# Reading a nanobody's interface with a DUF86 protein

The target was a DUF86 domain-containing protein from Pseudomonadota, possibly one domain of a longer chain: MNKKQLRVPDRIQHMLEAVDNINLDIGNLTEEQFLADGKTQRAVIESIIVIGEAANRIMGLDPTIEQNHQEIWQQLRDAYEMRIVLTHEYFRVDPTIVWTTVKNHIPQLAHLLSRFCSDNYQSGCQ

The starting binder was a 113-residue nanobody: QVQLQESGGGLVQAGGSLRLSCAASGNTYRVSVLGWYRQAPGKEREFVAAIFRFGVTGYADSVKGRFTISRDNAKNTVYLQMNSLKPEDTAVYYCASIAGDYWGQGTQVTVSS

Co-folded model of the target and the binder:
């Protein structure tokens, strides 16, 4: 494992910490409450952007994930491309997209990356 | 690599409809968000609509309510249903990944008055 690949667990840990922040910030809010709460929306968007930046970094650090762990690679692409959508100058930031991401995708991302890190990098992600 | 191939363009009268298709092939797991961009002569390329692998959509304000993007994951194909077409929708329409690393060759849409 080269020096670049040894940096992957740190990026996964940063992603998982951002997931924890999303969960704390959302708490027990309903969708209606979230859509009316601009402060929480901005905090969650920042965390999703952090996740996407880390995902892009991981893909650069270890390109072999693409061929050897295609499901993980798909999760990294999803996160990276979500960041692009959230920062794209022609998209209006739509809080329903943010809510959908948090409810439908972030839990699977966290589960799969935590397991991937445990399986391939031992205790670097716990 | 990912290849993107557009189809469905053509000539239509104002108020008419067209449906564009974008077939993705190759390593399609390398793309999560596919979108449509358009470029009219003498203008910069502009975003039209995008759809995530998991179905969430986004639209430019200029097409919202008239255009609908959808996808068929079994066929790796994204569709753009264009209704209530206007002369200002005339452009070459490109299918592309939102990251900008994969682009189709484009399909011409011409809306006559």
């Amino acid at each position: 494992m080269n020096k670049k690949q040894l940096r992957v667990p740190d990026r996964i840990q940063h992603m998982l910490e951002a997931v924890d922040n999303i969960n704390l910030d959302i708490g027990n809010l309903t969708e209606e409450q979230f859509l009316a709460d601009g402060k929480t929306q901005r905090a969650v968007i920042e965390s999703i952007i952090v996740i996407g930046e880390a995902a892009n970094r991981i893909m650069g650090l270890d390109p072999t994930i693409e061929q050897n762990h295609q499901e993980i690679w798909q999760q990294l692409r999803d996160a990276y491309e979500m960041r692009i959508v959230l920062t794209h100058e022609y998209f209006r930031v739509d809080p329903t997209i943010v809510w959908t991401t948090v409810k439908n995708h972030i839990p699977q991302l966290a589960h799969l990356l935590s397991r991937f890190c445990s399986d391939n990098y031992q205790s670097g992600c716990q | 690599q990912v290849q993107l191939q557009e189809s469905g363009g053509g000539l239509v009268q104002a108020g008419g409809s067209l449906r564009l298709s974008c077939a993705a092939s190759g390593n399609t797991y390398r793309v999560s968000v596919l979108g449509w961009y358009r470029q009219a002569p003498g203008k910069e390329r502009e975003f039209v609509a995008a759809i995530f692998r998991f179905g969430v959509t986004g639209y430019a304000d200029s097409v919202k309510g008239r255009f609908t993007i959808s996808r068929d994951n079994a066929k790796n194909t994204v569709y753009l249903q264009m209704n209530s077409l206007k002369p200002e929708d005339t452009a070459v329409y490109y299918c592309a990944s939102i990251a900008g690393d994969y682009w189709g060759q484009g399909t011409q849409v011409t809306v006559s008055s």

All structures and binding effects described here were predicted by computation, and none was measured. Numbering runs sequentially along each chain and follows no antibody scheme.

The site comprised a largely polar helical surface from target Glu66 to Glu81, a greasier patch around Met82, Val85 and Ile97, and a loop bearing His88, Tyr90 and Phe91. The nanobody met it with its binding loops (CDR1, CDR2 and CDR3) and part of its framework. Each variant was compared with the parent sequence, meaning the best design so far.

## CDR2 near target Ile97 and His105

V56T added a hydroxyl to the binder where Val56 had rested against target Ile97 and Thr100. In the prediction, the variant seemed to bind about as strongly as the parent sequence, which was retained. Threonine kept the same partners, probably because it shares valine's branched shape.

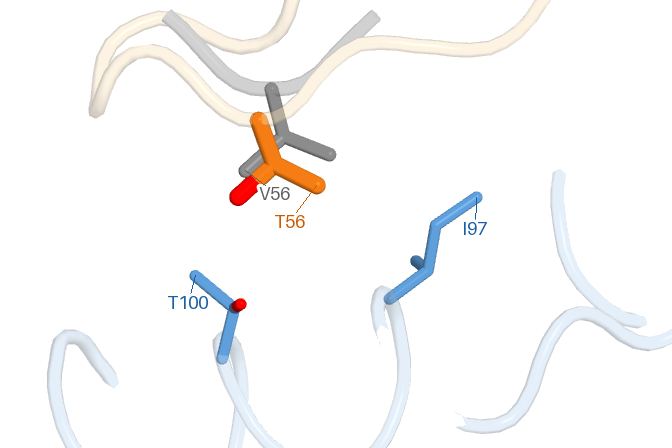
V56T is shown with the old side chain in gray, the new one in orange, and target Ile97 and Thr100 in blue. Each close-up shows one of several predicted models, with close polar atoms joined by dashes; the text follows the consensus of the predictions, so the two can differ.

Binder Thr57, changed in T57V, had only grazed target Ile97. As for this mutation, the binder ended up with much the same predicted affinity. Valine also just brushed Ile97, suggesting a peripheral position.

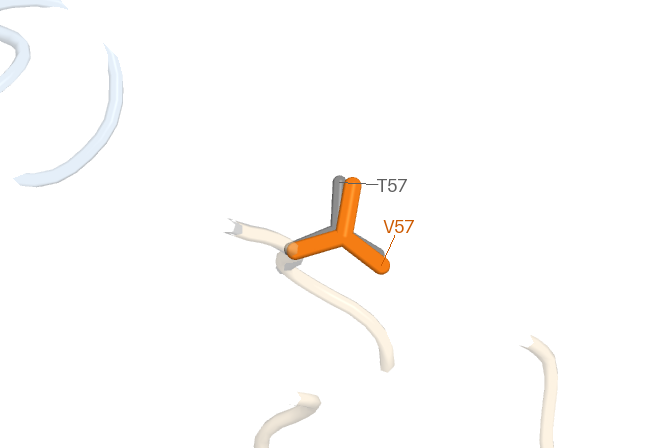
T57V is shown, with no target residue near enough to draw.

V56G removed the side chain lying against target Ile97 and Thr100. It was computed to be binding-neutral. Glycine scarcely reached Ile97, which binder Phe52 now contacted, so the valine apparently contributed little or was easily compensated for.

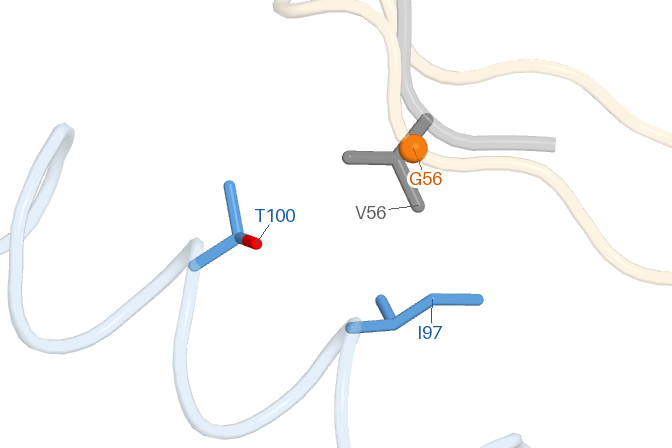
V56G is shown with target Ile97 and Thr100.

F54V replaced the binder ring that leaned on target His105. With it in place, the binder was predicted to underperform the parent sequence. Valine found no stable contact, probably being too short to span the gap.

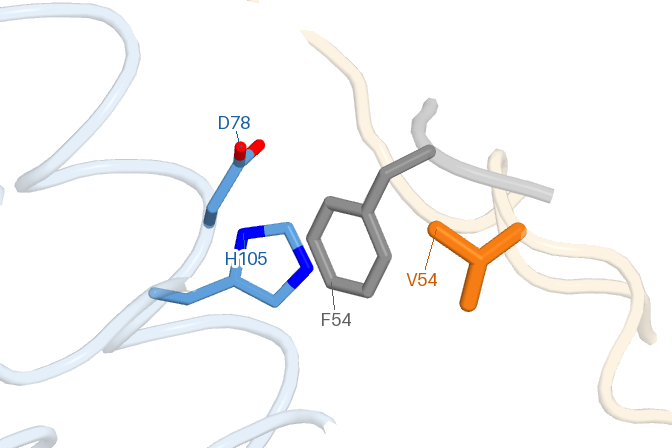
F54V is shown with target Asp78 and His105.

V56I added a carbon to the side chain touching target Ile97 and Thr100. The modelled variant appeared to bind about as well as the parent sequence. Isoleucine met the same residues, so the added length seemingly reached nothing new.

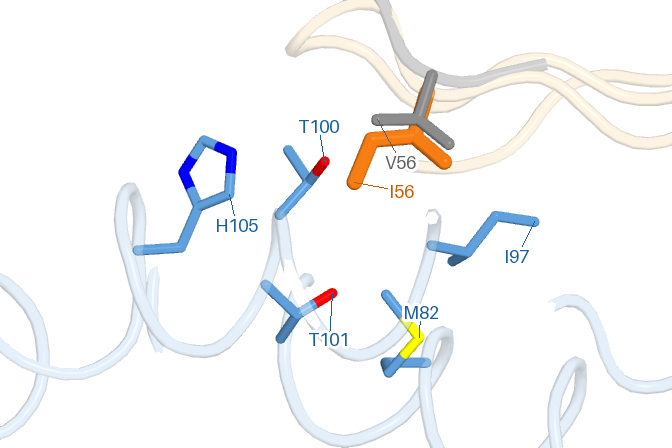
V56I is shown with target residues including Met82, Ile97 and Thr100.

## CDR1 and CDR3 along the polar surface

V33R put a long, charged side chain where binder Val33 had contacted target Glu81 and Val85, its backbone hydrogen-bonding to Glu81. Here the binder ended up with far worse predicted binding. No reliable pose emerged, so contacts could not explain the loss.

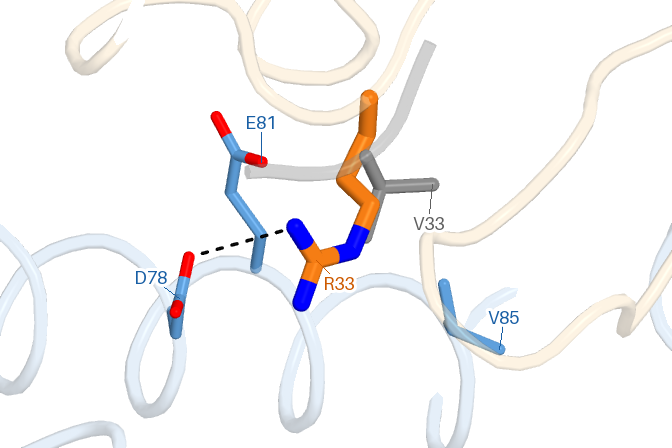
V33R is shown with target Asp78, Glu81 and Val85.

D101Q neutralized the CDR3 aspartate that formed a salt bridge with target Arg77. The mutation was neutral for predicted binding. Glutamine had no lasting partner, and binder Tyr29 lost contacts, while binder Phe54 gained target Asp78. The salt bridge therefore looked dispensable.

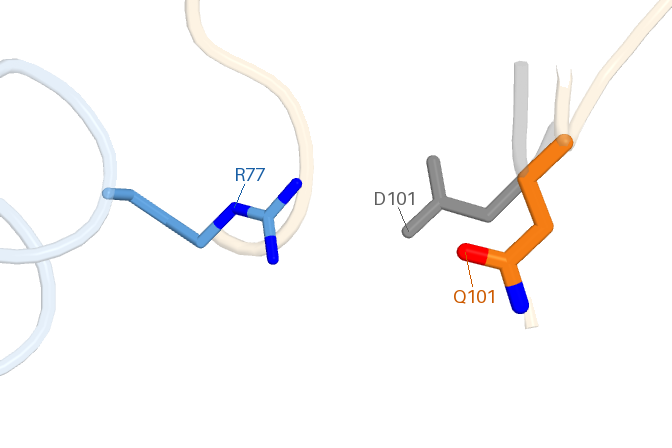
D101Q is shown with target Arg77.

Y29T shortened binder Tyr29, which had lain against target Glu66, Gln70 and Trp73 and hydrogen-bonded through its backbone to Gln74. With threonine in place, the binder matched the parent sequence in computed binding. Only glancing contacts remained, suggesting that the ring was not essential in this background.

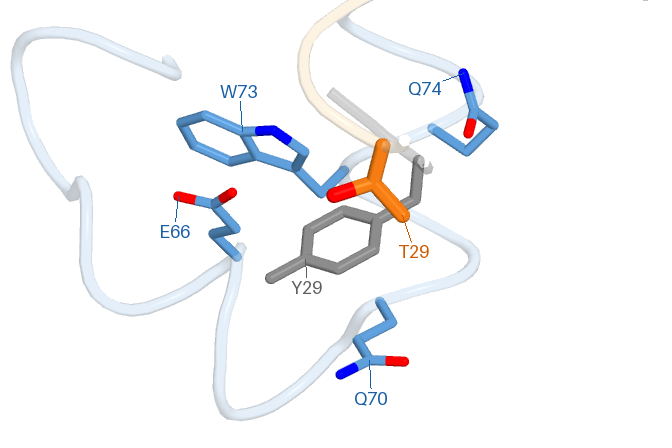
Y29T is shown with target Glu66, Gln70, Trp73 and Gln74.

Y29R replaced the same ring, beside target Glu66, Gln70 and Trp73, with a positive side chain. Predicted binding seemed about as strong as that of the parent sequence, still the starting design. Arginine merely skimmed the surface and made no salt bridge to Glu66, so its charge apparently added little.

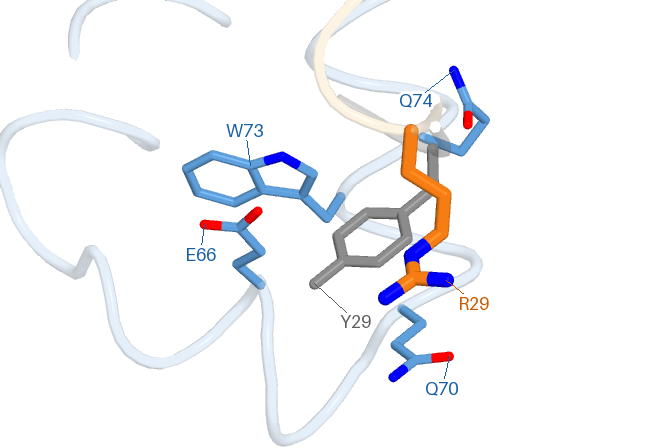
Y29R is shown with target Glu66, Gln70, Trp73 and Gln74.

## Around target Val85 and Asp78

V56W placed a large aromatic group where binder Val56 had touched target Ile97 and Thr100. The binder ended up with better predicted binding, and this variant became the parent sequence. Tryptophan contacted target Val85 and Ile97, while binder Phe52 left Val85 and, along with Phe54, settled against target Asp78. Since threonine, glycine and isoleucine had all been neutral, the gain plausibly required a ring broad enough to cover more of the hydrophobic patch.

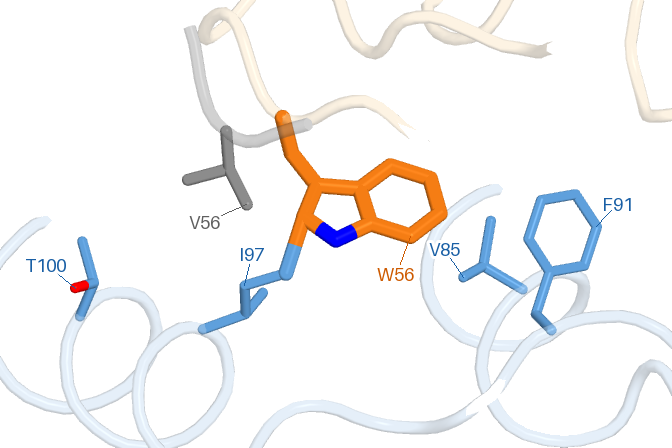
V56W is shown with target Val85, Phe91, Ile97 and Thr100.

F54S exchanged binder Phe54, now against target Asp78 and His105, for a small polar residue. It was a large loss for predicted binding. Like valine before it, serine held no steady contact, supporting the inference that this position needed the ring's reach.

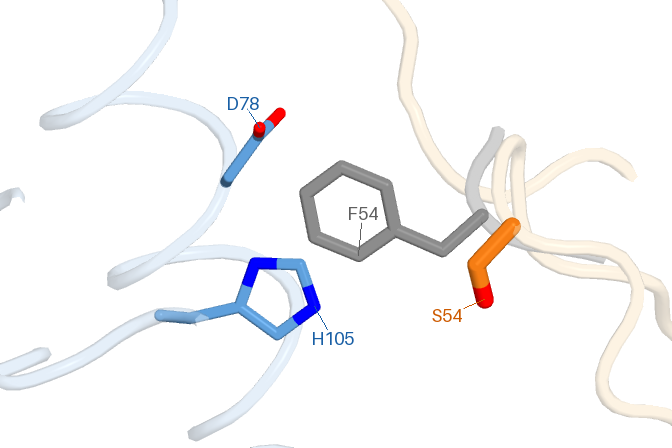
F54S is shown with target Asp78 and His105.

V33A trimmed binder Val33, which touched target Val85 and made a backbone hydrogen bond to Glu81. With alanine there, the binder was predicted to match the parent sequence, which stayed unchanged. The backbone bond survived, and binder Phe52 picked up Val85, perhaps making up for the missing methyl groups.

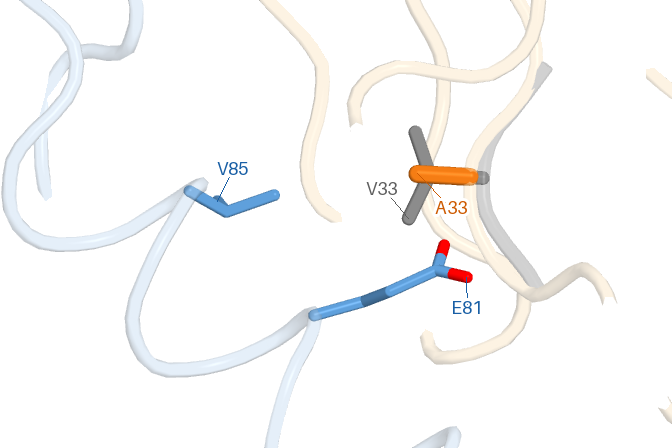
V33A is shown with target Glu81 and Val85.

## CDR1 from target Glu66 to Val85

R30S removed the binder arginine that formed a salt bridge with target Glu66 and a backbone hydrogen bond with Arg77. In the prediction, this variant seemed to bind far more strongly, and R30S joined V56W in the parent sequence. Serine kept the backbone bond and hydrogen-bonded to target Glu66 and Trp73. Binder Tyr29 gained hydrogen bonds to target Gln70 and the Glu66 backbone, as did binder Ser32 to the target's Asp78 backbone. The small residue probably let the whole loop seat more closely, which can be worth more than an exposed salt bridge.

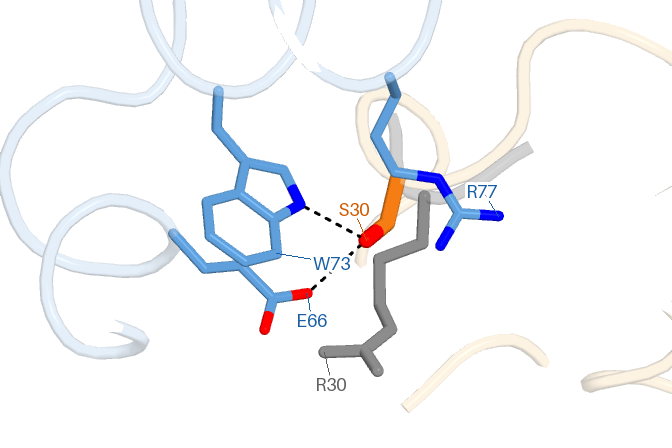
R30S is shown with target Glu66, Trp73 and Arg77.

V33R was tried in this new background, again replacing the valine beside target Glu81 and Val85. The binder ended up binding far worse in the calculation. Arginine formed a salt bridge with Glu81 and still touched Val85, but the pose shifted, and binder Tyr29 lost its hold on target Glu66 and its hydrogen bond to Gln70. With alanine tolerated and arginine twice costly, limited room was the likely cause.

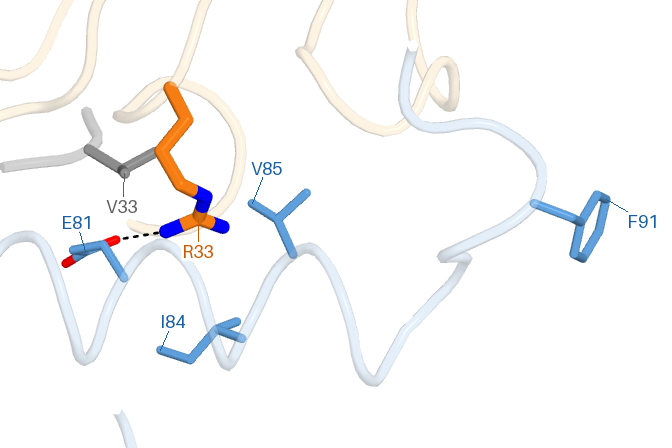
V33R is shown with target Glu81, Ile84, Val85 and Phe91.

Y29S removed the binder tyrosine that now lay along target Glu66, Gln70, Trp73 and Gln74. This was a loss for predicted binding. Serine made no persistent contact, and binder Arg53 lost its hydrogen bond to Gln74. Tyrosine may have mattered more once R30S allowed its new hydrogen bonds, although the earlier, neutral replacements were different amino acids and so gave no direct comparison.

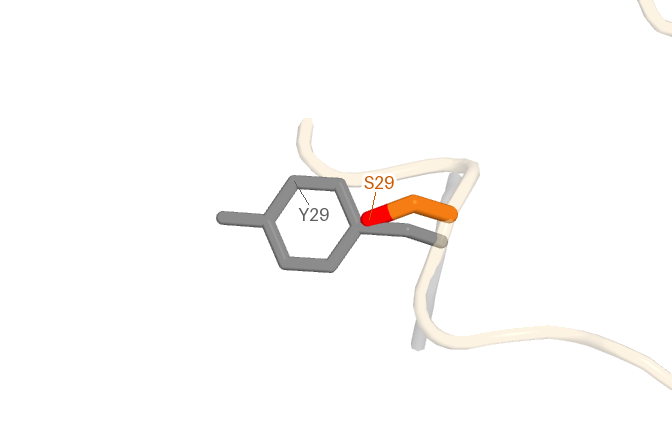
Y29S is shown with the old binder laid onto the new pose and no target residue near enough to draw.

## CDR2 and CDR1 on the Trp73 to Met82 stretch of the target

F52N put a small amide where binder Phe52 had pressed against target Asp78 and Met82. Carrying it, the binder underperformed the parent sequence in predicted affinity. Asparagine hardly reached Met82, and binder Ser32 lost its bond to the Asp78 backbone, suggesting that the ring both covered the target and steadied CDR1.

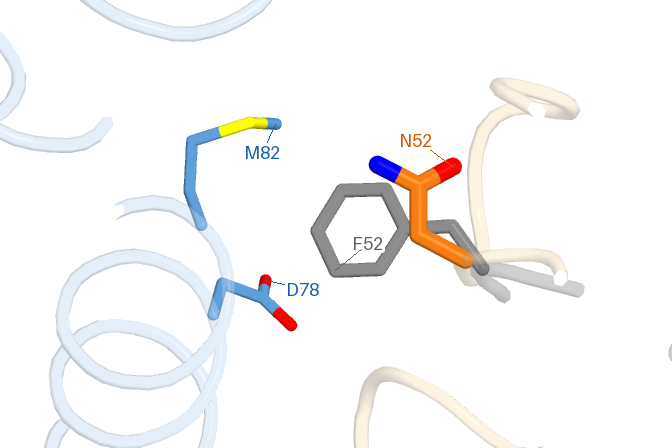
F52N is shown with target Asp78 and Met82.

F52Q substituted a longer amide for the same ring on target Asp78 and Met82. The modelled variant appeared to bind less strongly than the parent sequence. Glutamine found no stable partner, the same Ser32 bond disappeared, and binder Trp56 lost Met82. Extra length apparently could not replace a broad nonpolar face.

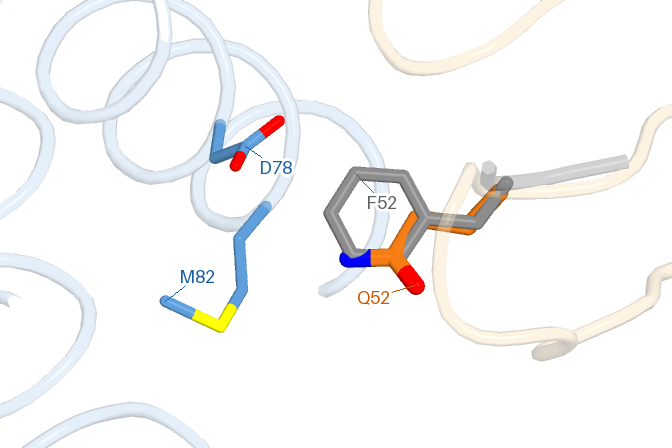
F52Q is shown with target Asp78 and Met82.

S30T added a methyl group to the binder serine that hydrogen-bonded to target Glu66 and Trp73. As for predicted binding, the binder ended up worse off. Threonine touched these residues without hydrogen-bonding to them, though its backbone bond to target Arg77 remained. The methyl probably kept the hydroxyl from lining up.

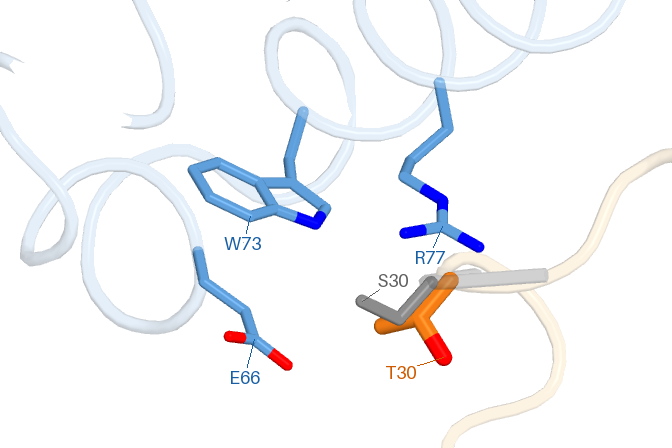
S30T is shown with target Glu66, Trp73 and Arg77.

R53K changed the charged group of binder Arg53, which hydrogen-bonded to target Gln74 and formed a salt bridge with Asp78. It was a loss for computed binding. In a different pose, lysine contacted target Glu81 and bonded to Asp78 only through its own backbone. Arginine's forked guanidinium likely linked Gln74 and Asp78 in a way that lysine's amine could not.

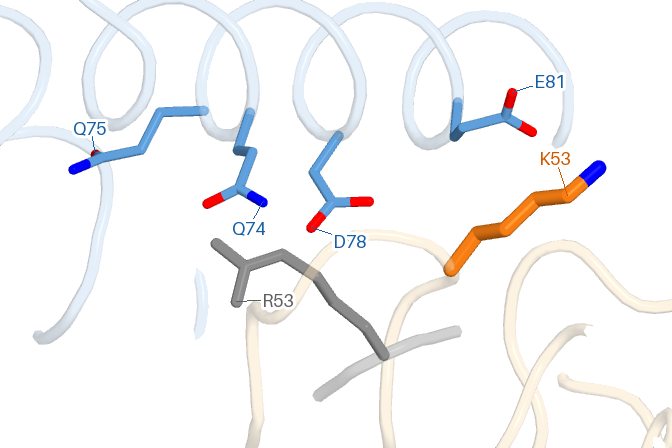
R53K is shown with target Gln74, Gln75, Asp78 and Glu81.

## The whole interface

The best design carried V56W and R30S. It was predicted to bind far better than the starting nanobody, and its interface was modelled with confidence.

Its sequence was: QVQLQESGGGLVQAGGSLRLSCAASGNTYSVSVLGWYRQAPGKEREFVAAIFRFGWTGYADSVKGRFTISRDNAKNTVYLQMNSLKPEDTAVYYCASIAGDYWGQGTQVTVSS

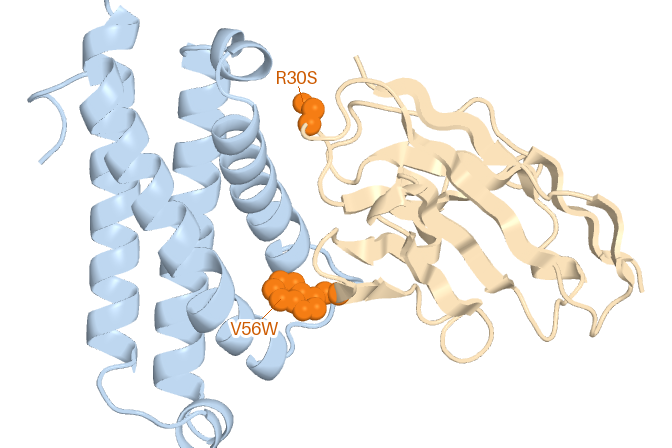
The final complex is shown with the target in pale blue, the binder in pale orange, and the side chains changed by R30S and V56W as orange spheres.

Along the target's polar surface, the predictions favored a close-fitting, hydrogen-bonded CDR1. That meant serine at binder position 30, facing target Glu66 and Trp73, with tyrosine beside it at 29 and a small residue at 33. Binder Ser32 also bonded to target Asp78 and Glu81, but it was never varied, nor were the contacts made by binder Phe47, Ala50 and Ile98.

In CDR2, they favored phenylalanines at 52 and 54, arginine at 53 to engage target Gln74 and Asp78, and tryptophan at 56, which lay on target Met82 and Ile97 in the final model. Binder positions 57 and 101 tolerated the changes tried. The predictions argued against shrinking the rings at 52 and 54, and against arginine at 33, arginine or threonine at 30, and lysine at 53. Even on this charged surface, they favored side chains that fitted over those that merely carried the opposite charge.